The target is a pyridoxamine 5'-phosphate oxidase-related FMN-binding protein from Actinomycetes.

Target sequence: MRIDQITEILDRPLSQEMLARDLCRLAYVAKDGTPRNIPIAFAWNGKEAVMCTSKNAPKLASLRQNPAVAITIDTEVHPPKILLVRGTVELDEVEGIPEEYLEMNGSYEMTAEQRVEWEAEIRSLYDGMVRIVMTPTWAKLIDFETTLPSAVEELVQQRAERRRQNGDSVRSDEPGTSTS

Starting nanobody, numbered sequentially along the chain: DVQLVESGGGLVNPGGSLRLSCAASGRSLAGFDMGWFRQAPGKEREFVVAISNHGITYDAVSLEGRFTISRDNAKNTVYLQINSLRPEDTAVYYCASGTLEFGDADPVEIKVRYWGQGTLVTVSS

Predicted structure:
Amino acid sequence: MRIDQITEILDRPLSQEMLARDLCRLAYVAKDGTPRNIPIAFAWNGKEAVMCTSKNAPKLASLRQNPAVAITIDTEVHPPKILLVRGTVELDEVEGIPEEYLEMNGSYEMTAEQRVEWEAEIRSLYDGMVRIVMTPTWAKLIDFETTLPSAVEELVQQRAERRRQNGDSVRSDEPGTSTS
Amino acid sequence: DVQLVESGGGLVNPGGSLRLSCAASGRSLAGFDMGWFRQAPGKEREFVVAISNHGITYDAVSLEGRFTISRDNAKNTVYLQINSLRPEDTAVYYCASGTLEFGDADPVEIKVRYWGQGTLVTVSS
Repeated sequence: MRIDQITEILDRPLSQEMLARDLCRLAYVAKDGTPRNIPIAFAWNGKEAVMCTSKNAPKLASLRQNPAVAITIDTEVHPPKILLVRGTVELDEVEGIPEEYLEMNGSYEMTAEQRVEWEAEIRSLYDGMVRIVMTPTWAKLIDFETTLPSAVEELVQQRAERRRQNGDSVRSDEPGTSTS
Repeated sequence: DVQLVESGGGLVNPGGSLRLSCAASGRSLAGFDMGWFRQAPGKEREFVVAISNHGITYDAVSLEGRFTISRDNAKNTVYLQINSLRPEDTAVYYCASGTLEFGDADPVEIKVRYWGQGTLVTVSS
């Protein structure tokens, strides 16, 4: 997928709404070649999705071996809204606590006083972290109110074509059709 | 200055259920990941279940989903529901406050800042 196509998809208002959320599902390939799919907090910085972890997290060895990843961001409500992003990660070891970590893990669920206390405690737990920086290489936005998946669009078109050819405007179900 | 106080432990028959509570004082739990650990006599402390600041729960695979964590930040309290209790669940149960890490095999490495004092659960044989 070309960079301008990715940028066009990610710049859509719904994509930006999804990227403003703070939780995604990260898919990656473990060292043993098998897939992993984990919930993880993230922050979007305008061009990259950033996730943070401790320096000793076992997933870091897997990501060093295979930096290809995917994330899913969805609403889990009806009708669903889903942003799918594929990309590659770079691992950036830093001292202290990245601002993205603080942004993704609490700023909107706390009062200002609670946040000050929380930041102090986080800084006492970590002398540094690893930023997992995902650069998008492919994106797809799915909004079941406005955009159907391609396979579903094909089925809808096929059904509409059959109706036009058959002239059947009054049937809702045919006898003998199984719904189980 | 921060204290975690567990309650709800006691003697239970096999197959029974218990609900443990962990009340925090001295600081809000908002923003922190919370967990329950347990230590059986003569064994090392082991992870039971955790809940992230975002409400995502993680449990030890070996516990077969019998343990459920929940949190109520307005009450500054975390709960542990234990179902289908077995004699091997006899342990001191500890509440913990800190941050969660995900791993490849076991999703739970938690950097613990505060431990509770523990509450004893005894399952009769």

All structures and binding outcomes here are predictions from modeled interfaces, not measurements.

## Trial 1: H54Y, E101Y, Y114L

The binder's His54, in CDR2, hydrogen-bonds to the target's Asp22 and Met104 backbone. In CDR3, Glu101 bonds to target Thr53 and Ser54, and Tyr114 to target Glu121. In the model, replacing all three appears to compromise binding severely.

No reliable pose emerges. Disturbing so many polar contacts may be too much, but no single change can be blamed.

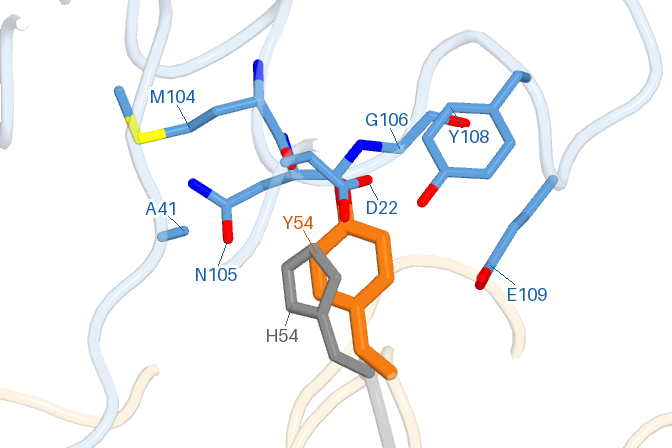
H54Y near target Asp22, Met104 and Asn105, with the old side chain gray, the new one orange and the target's residues blue. These views use one predicted model apiece and draw its polar contacts as dashes; the text counts only contacts that most of the models share.

## Trial 2: E101G, F102R, D104E

Glu101 changes along with two CDR3 neighbors: Phe102, which rests on target Pro39, and Asp104, which hydrogen-bonds to target Tyr28. Predicted binding strength is far lower than for the working design, still the starting sequence.

Again the model cannot place the binder with confidence. Removing an acid and adding an arginine near target Lys59 could be unfavorable, though that is only an inference.

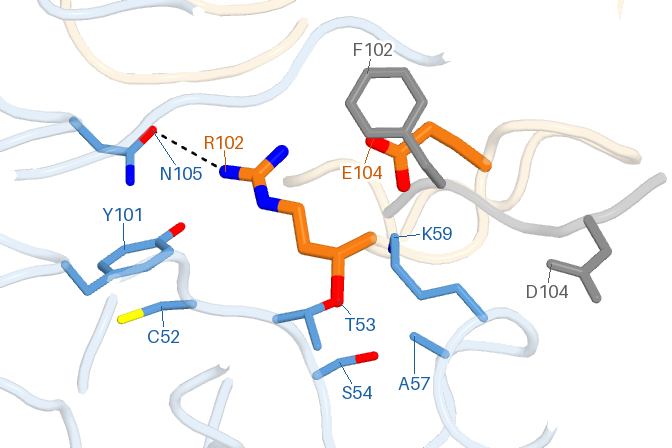
F102R and D104E, with target Thr53, Ser54 and Lys59.

## Trial 3: G103L

Gly103, in CDR3, has no steady contact with the target. Next to the working design, the G103L variant is predicted to bind better, and it is carried forward.

The leucine only grazes target Pro39, so the gain may be indirect. Binder Arg27 forms a salt bridge with target Glu117, and Phe102 meets target Asn56. Binder Glu101 gives up target Thr53 and leans on Tyr126.

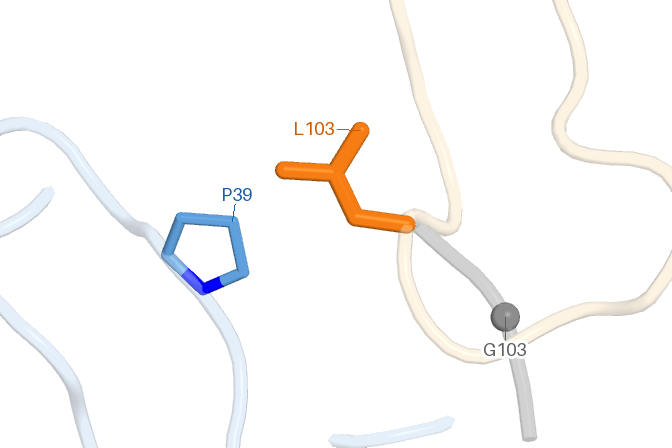
G103L beside target Pro39.

## Trial 4: S28T, D104E, A105D

Ser28, in CDR1, sits against target Gln114. Asp104 bonds to target Tyr28, while Ala105 has no steady partner. The set is predicted to be affinity-neutral, and the working design stays.

Thr28 keeps the old contact, Glu104 reaches target Pro58 and Ser62, and Asp105 pairs with target Arg36. Losses elsewhere, including the bond from binder His54 to target Asp22, may cancel those gains.

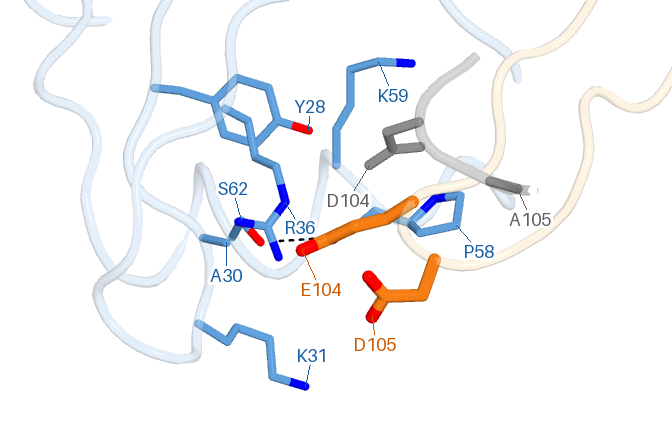
D104E and A105D, with target Tyr28, Arg36, Pro58 and Ser62.

## Trial 5: H54W

His54 lies against target Leu23 and Asn105 while bonding to Asp22 and the Met104 backbone. With tryptophan there, interaction with the target is expected to be disfavored.

Trp54 touches Asp22 but makes neither hydrogen bond, and binder Asn53 loses its bond to the target's Asn105 backbone. This site seems to suit histidine's compact ring, whose nitrogens can donate and accept hydrogen bonds.

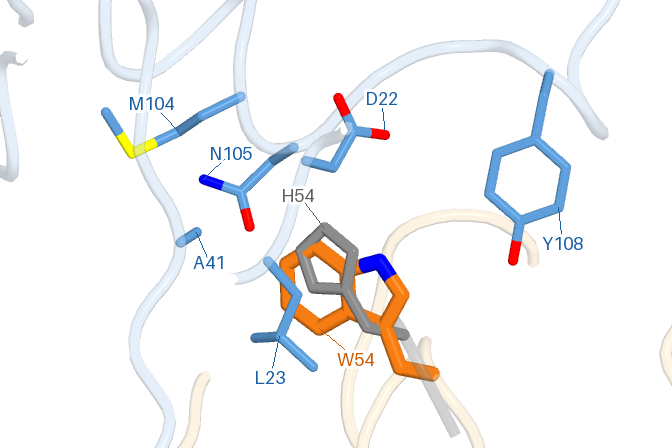
H54W among target Asp22, Leu23, Met104 and Asn105.

## Trial 6: T99N

Thr99, in CDR3, both touches and hydrogen-bonds to target Tyr126. The binder bearing T99N is predicted to stick less well than the working design.

Asn99 still contacts Tyr126 and adds Leu125, but its hydrogen bond goes to the target's Tyr101. Threonine's short reach probably fits the Tyr126 bond better.

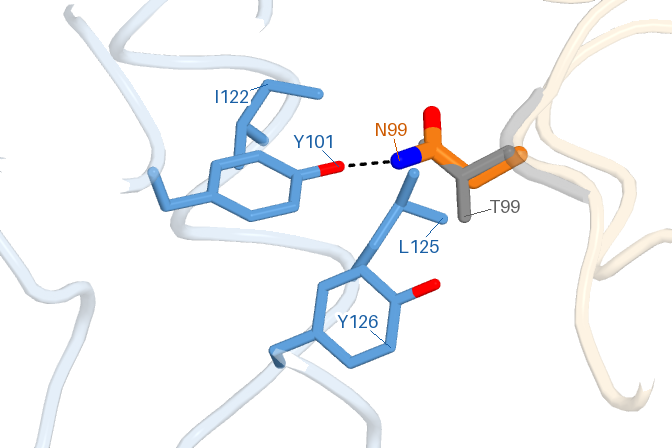
T99N, with target Tyr101, Leu125 and Tyr126.

## Trial 7: N53P, T99A, L103G

Asn53, in CDR2, bonds to the target's Asn105 backbone, Thr99 bonds to target Tyr126, and Leu103 brushes target Pro39. In the model, these changes appear to weaken binding.

Pro53 rests on target Tyr108 and Ala99 on Tyr126, but neither side chain can hydrogen-bond. Gly103 makes only fleeting contacts, and binder Arg27 loses target Glu117. The missing bonds are plausible causes, though their effects cannot be separated.

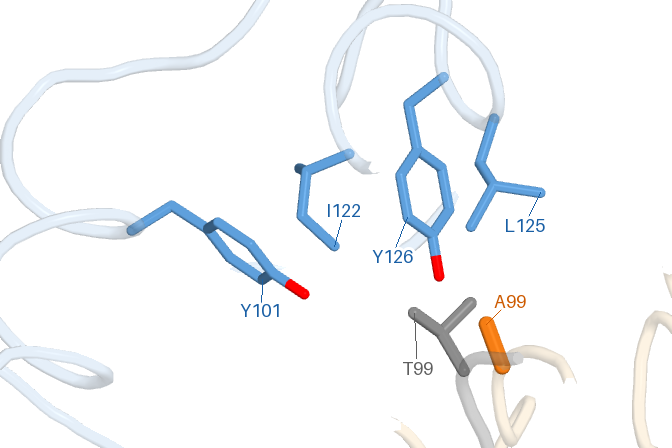
T99A, with target Ile122, Leu125 and Tyr126.

## Trial 8: I56F, E101Y, K111M

Ile56, in CDR2, covers target Leu23 and Pro39. Glu101 and Lys111, in CDR3, both meet target Tyr126, and Lys111 also touches Leu125. Computed binding strength falls far below that of the working design.

There is no dependable pose to inspect. Every variant so far that replaces Glu101 has fared badly, but always alongside other changes.

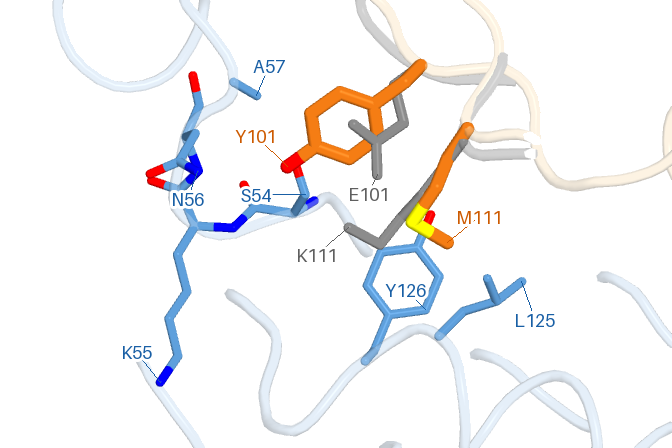
E101Y and K111M, with target Ser54, Leu125 and Tyr126.

## Trial 9: N53D, I56L, Y58F

These conservative changes all fall in CDR2. Asn53 bonds to the target's Asn105 backbone, Ile56 contacts target Leu23 and Pro39, and Tyr58 also contacts Pro39. Next to the working design, the variant is predicted to bind much worse.

The model finds no convincing pose, leaving the cause open. Even similar residues differ: aspartate lacks asparagine's hydrogen-bond donor, leucine branches differently from isoleucine, and phenylalanine lacks tyrosine's hydroxyl.

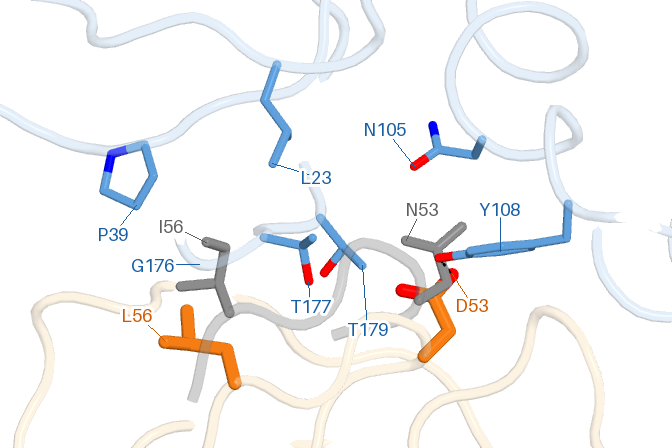
I56L and N53D, with target Leu23, Pro39 and Asn105.

## Trial 10: S28T, H54S, F102T

Ser28 touches target Gln114, His54 bonds to target Asp22 and Met104, and Phe102 lies along target Asn56, Ala57 and Pro58. The prediction marks this set as strongly affinity-reducing.

Thr28 adds target Met110, but Ser54 keeps only Leu23 and Thr102 only Pro58. Shrinking two rings likely costs both packing and hydrogen bonds. With tryptophan also weaker at position 54, histidine looks hard to replace.

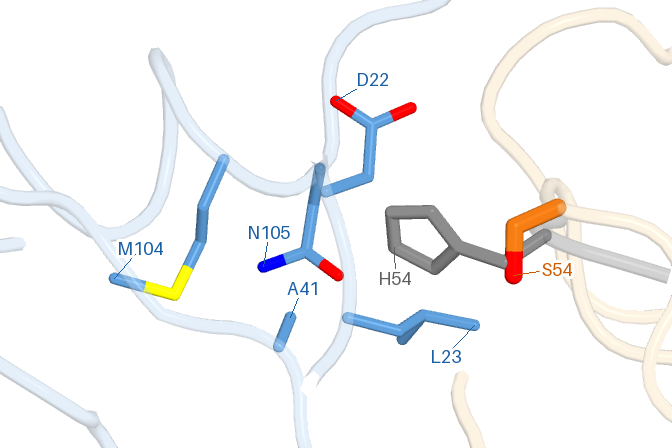
H54S, with target Asp22, Leu23, Met104 and Asn105.

## Trial 11: D104E

Asp104, the partner of target Tyr28, now changes alone. Interaction with the target is expected to be essentially unaffected, and the working design keeps aspartate.

The longer Glu104 settles against target Pro58 and Lys59, forming a salt bridge with the lysine and a hydrogen bond to its backbone. It seems to trade one polar partner for another of similar value.

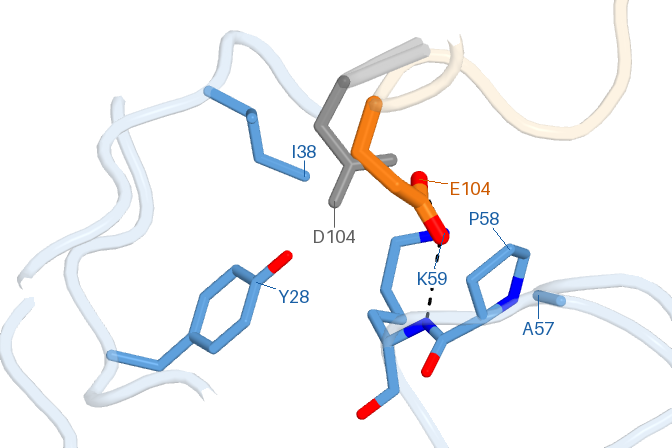
D104E, with target Tyr28, Pro58 and Lys59.

## Trial 12: N53Y, Y58D, D104N

Asn53 bonds to the target's Asn105 backbone, Tyr58 rests on target Pro39, and Asp104 bonds to target Tyr28. The binder bearing these changes is predicted to stick far less well than the working design.

Without a trustworthy pose, contacts cannot explain the drop. Added bulk at position 53, a charge beside nonpolar Pro39 and the lost acid at 104 are all candidates.

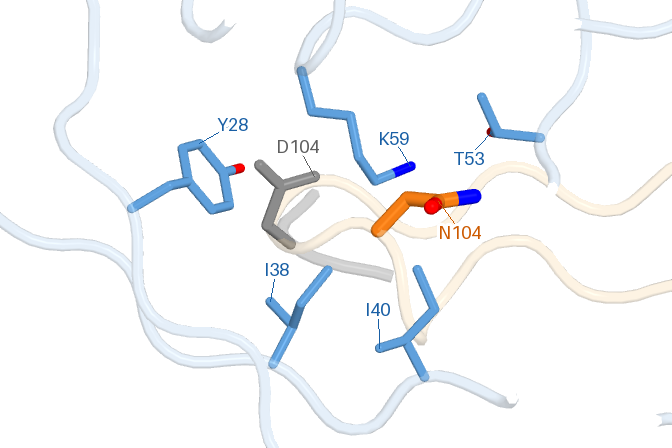
D104N, with target Tyr28, Ile38 and Lys59.

## Trial 13: S28T, A30I, R113L

In CDR1, Ser28 touches target Gln114, while Ala30 skims target Ser107, Met110 and Trp118. In CDR3, Arg113 forms a salt bridge with target Glu121, bonds to Ser124 and contacts Leu125. In the model, the changes appear to boost binding, and all three join the working design.

Thr28 stays on Gln114, Ile30 packs against the target's Glu109 and Met110, and Leu113 lies across Glu121 and Leu125. Better nonpolar packing may outweigh the lost salt bridge, since exposed charge pairs often contribute little. The credit belongs to the set.

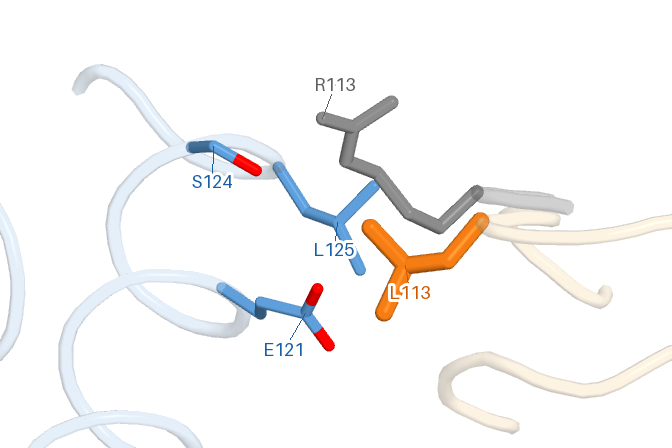
R113L beside target Glu121, Ser124 and Leu125.

## Trial 14: G31R, V108R, Y114I

Gly31, in CDR1, bonds through its backbone to target Trp118. Val108, in CDR3, has no steady contact, and Tyr114 bonds to target Glu121. Predicted binding strength is much lower than for the working design.

Arg31 keeps the backbone bond and reaches target Ser107 and Met110, but the pose shifts, and binder Thr28 and Ile30 lose their packing. Neither Arg108 nor Ile114 holds the target. Crowding at position 31 and the missing tyrosine could both contribute.

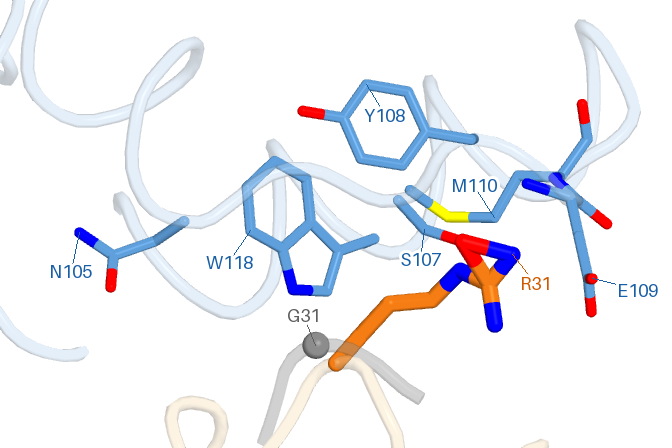
G31R, with target Ser107, Met110 and Trp118.

## Trial 15: L100I, L103G, D106G

Of these CDR3 residues, only Leu103 has a steady contact, with target Pro58. Next to the working design, the variant is predicted to bind better. All three changes are kept, returning position 103 to glycine.

The new residues scarcely touch the target, but the pose shifts. Binder Asp104 leaves target Tyr28 for Arg36, Val108 meets target Pro58, and binder Glu109 bonds to target Asn56. The glycines may let the loop settle differently. L103G was also part of a weaker variant in trial 7, so its value may depend on its company.

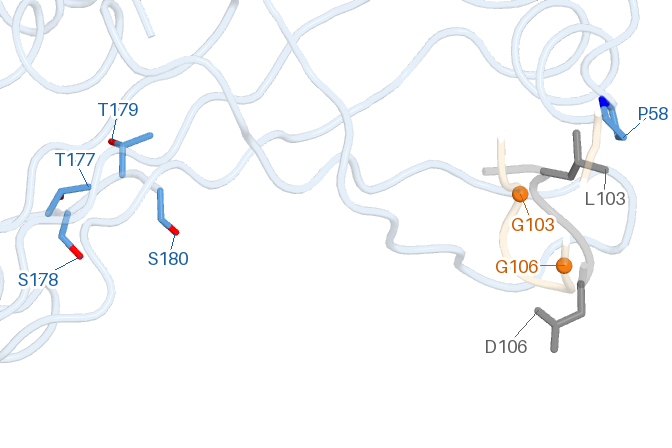
L103G and D106G, with target Pro58 and residues Thr177 to Ser180.

## Trial 16: I56V, D104E, A105D

Ile56 covers target Leu23 and Pro39, Asp104 now forms a salt bridge with target Arg36, and Ala105 has no steady partner. The computed verdict is affinity-neutral, so the working design stands.

Val56 and Glu104 preserve their predecessors' contacts, and Asp105 adds none. A nearly unchanged interface fits the result.

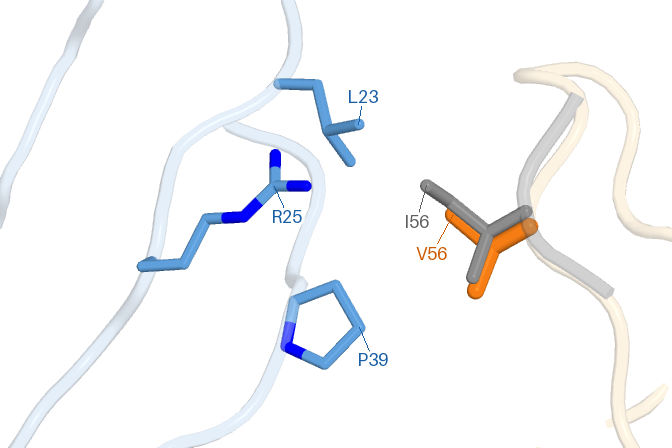
I56V, with target Leu23, Arg25 and Pro39.

## Trial 17: P107G

Pro107, in CDR3, makes no steady contact with the target. With glycine there, interaction is expected to be disfavored.

Gly107 makes none either, yet binder Glu101 swaps its bonds to target Thr53 and the Ser54 backbone for others, and Phe32 loses target Ile122. Proline's rigidity may help hold the loop in shape.

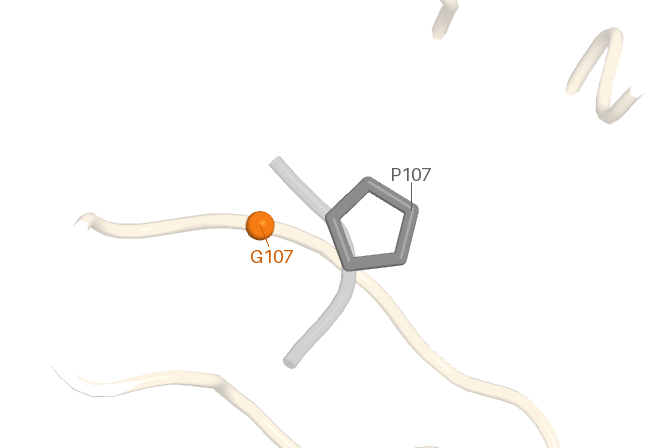
P107G, with no target residue close enough to be drawn.

## Trial 18: D104E

Asp104, paired with target Arg36, again changes alone. The binder bearing D104E is predicted to stick less well than the working design.

Glu104 loses the salt bridge and only brushes target Pro58, while binder Glu109 loses its bond to target Asn56. Glutamate kept the Arg36 pairing in trial 16 and was neutral alone in trial 11, so its fit seems to depend on the surrounding sequence.

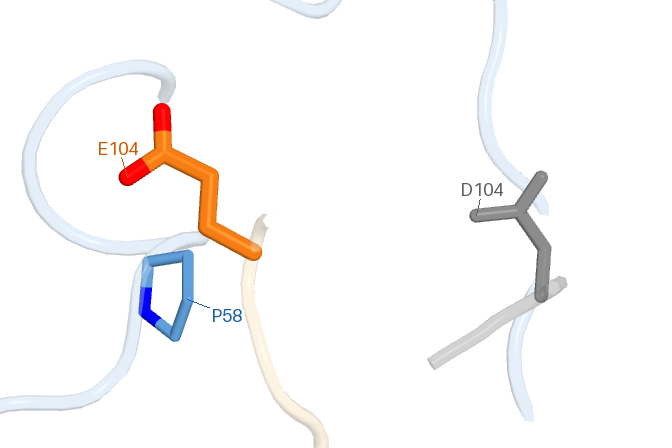
D104E near target Pro58.

## What this target wants

The best design comes from trial 15 and carries S28T, A30I, L100I, D106G and R113L. It is predicted to bind far better than the starting nanobody, with a confidently modeled interface.

Final sequence: DVQLVESGGGLVNPGGSLRLSCAASGRTLIGFDMGWFRQAPGKEREFVVAISNHGITYDAVSLEGRFTISRDNAKNTVYLQINSLRPEDTAVYYCASGTIEFGDAGPVEIKVLYWGQGTLVTVSS

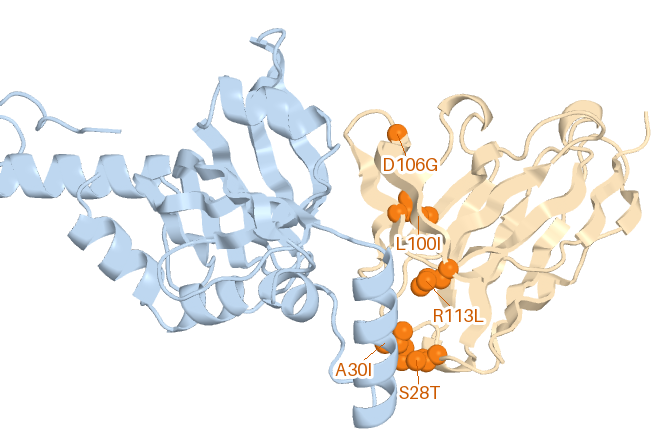
The final complex, with the target pale blue, the binder pale orange and side chains that differ from the start as orange spheres.

Along the target's helix from Gln114 to Leu125, the predictions favor mixed polar and nonpolar partners. Binder Arg27 pairs with target Glu117 and Glu121, and Tyr114 bonds to Glu121. Gly31 and Phe32 meet target Trp118, while Leu113 and Lys111 cover target Leu125. Nearby, Ile30 packs against target Met110, and Thr99 supplies a short hydroxyl side chain for target Tyr126.

In CDR2, they favor histidine at 54 for target Asp22, Met104 and Asn105, and a branched aliphatic residue such as isoleucine or valine at 56 for target Leu23 and Pro39.

In CDR3, they favor acids: Glu101 for target Thr53, Ser54 and Lys59, Asp104 for target Arg36, and Glu109 for target Ser54 and Asn56. Loop shape seems to matter too, with glycine at 103 and 106 and proline at 107.

The clearest changes to avoid, each predicted to weaken binding alone, are H54W, T99N, P107G and, in the final loop, D104E. Replacing Asn53, Glu101 or Tyr114 also looks risky, though that evidence comes only from combined changes.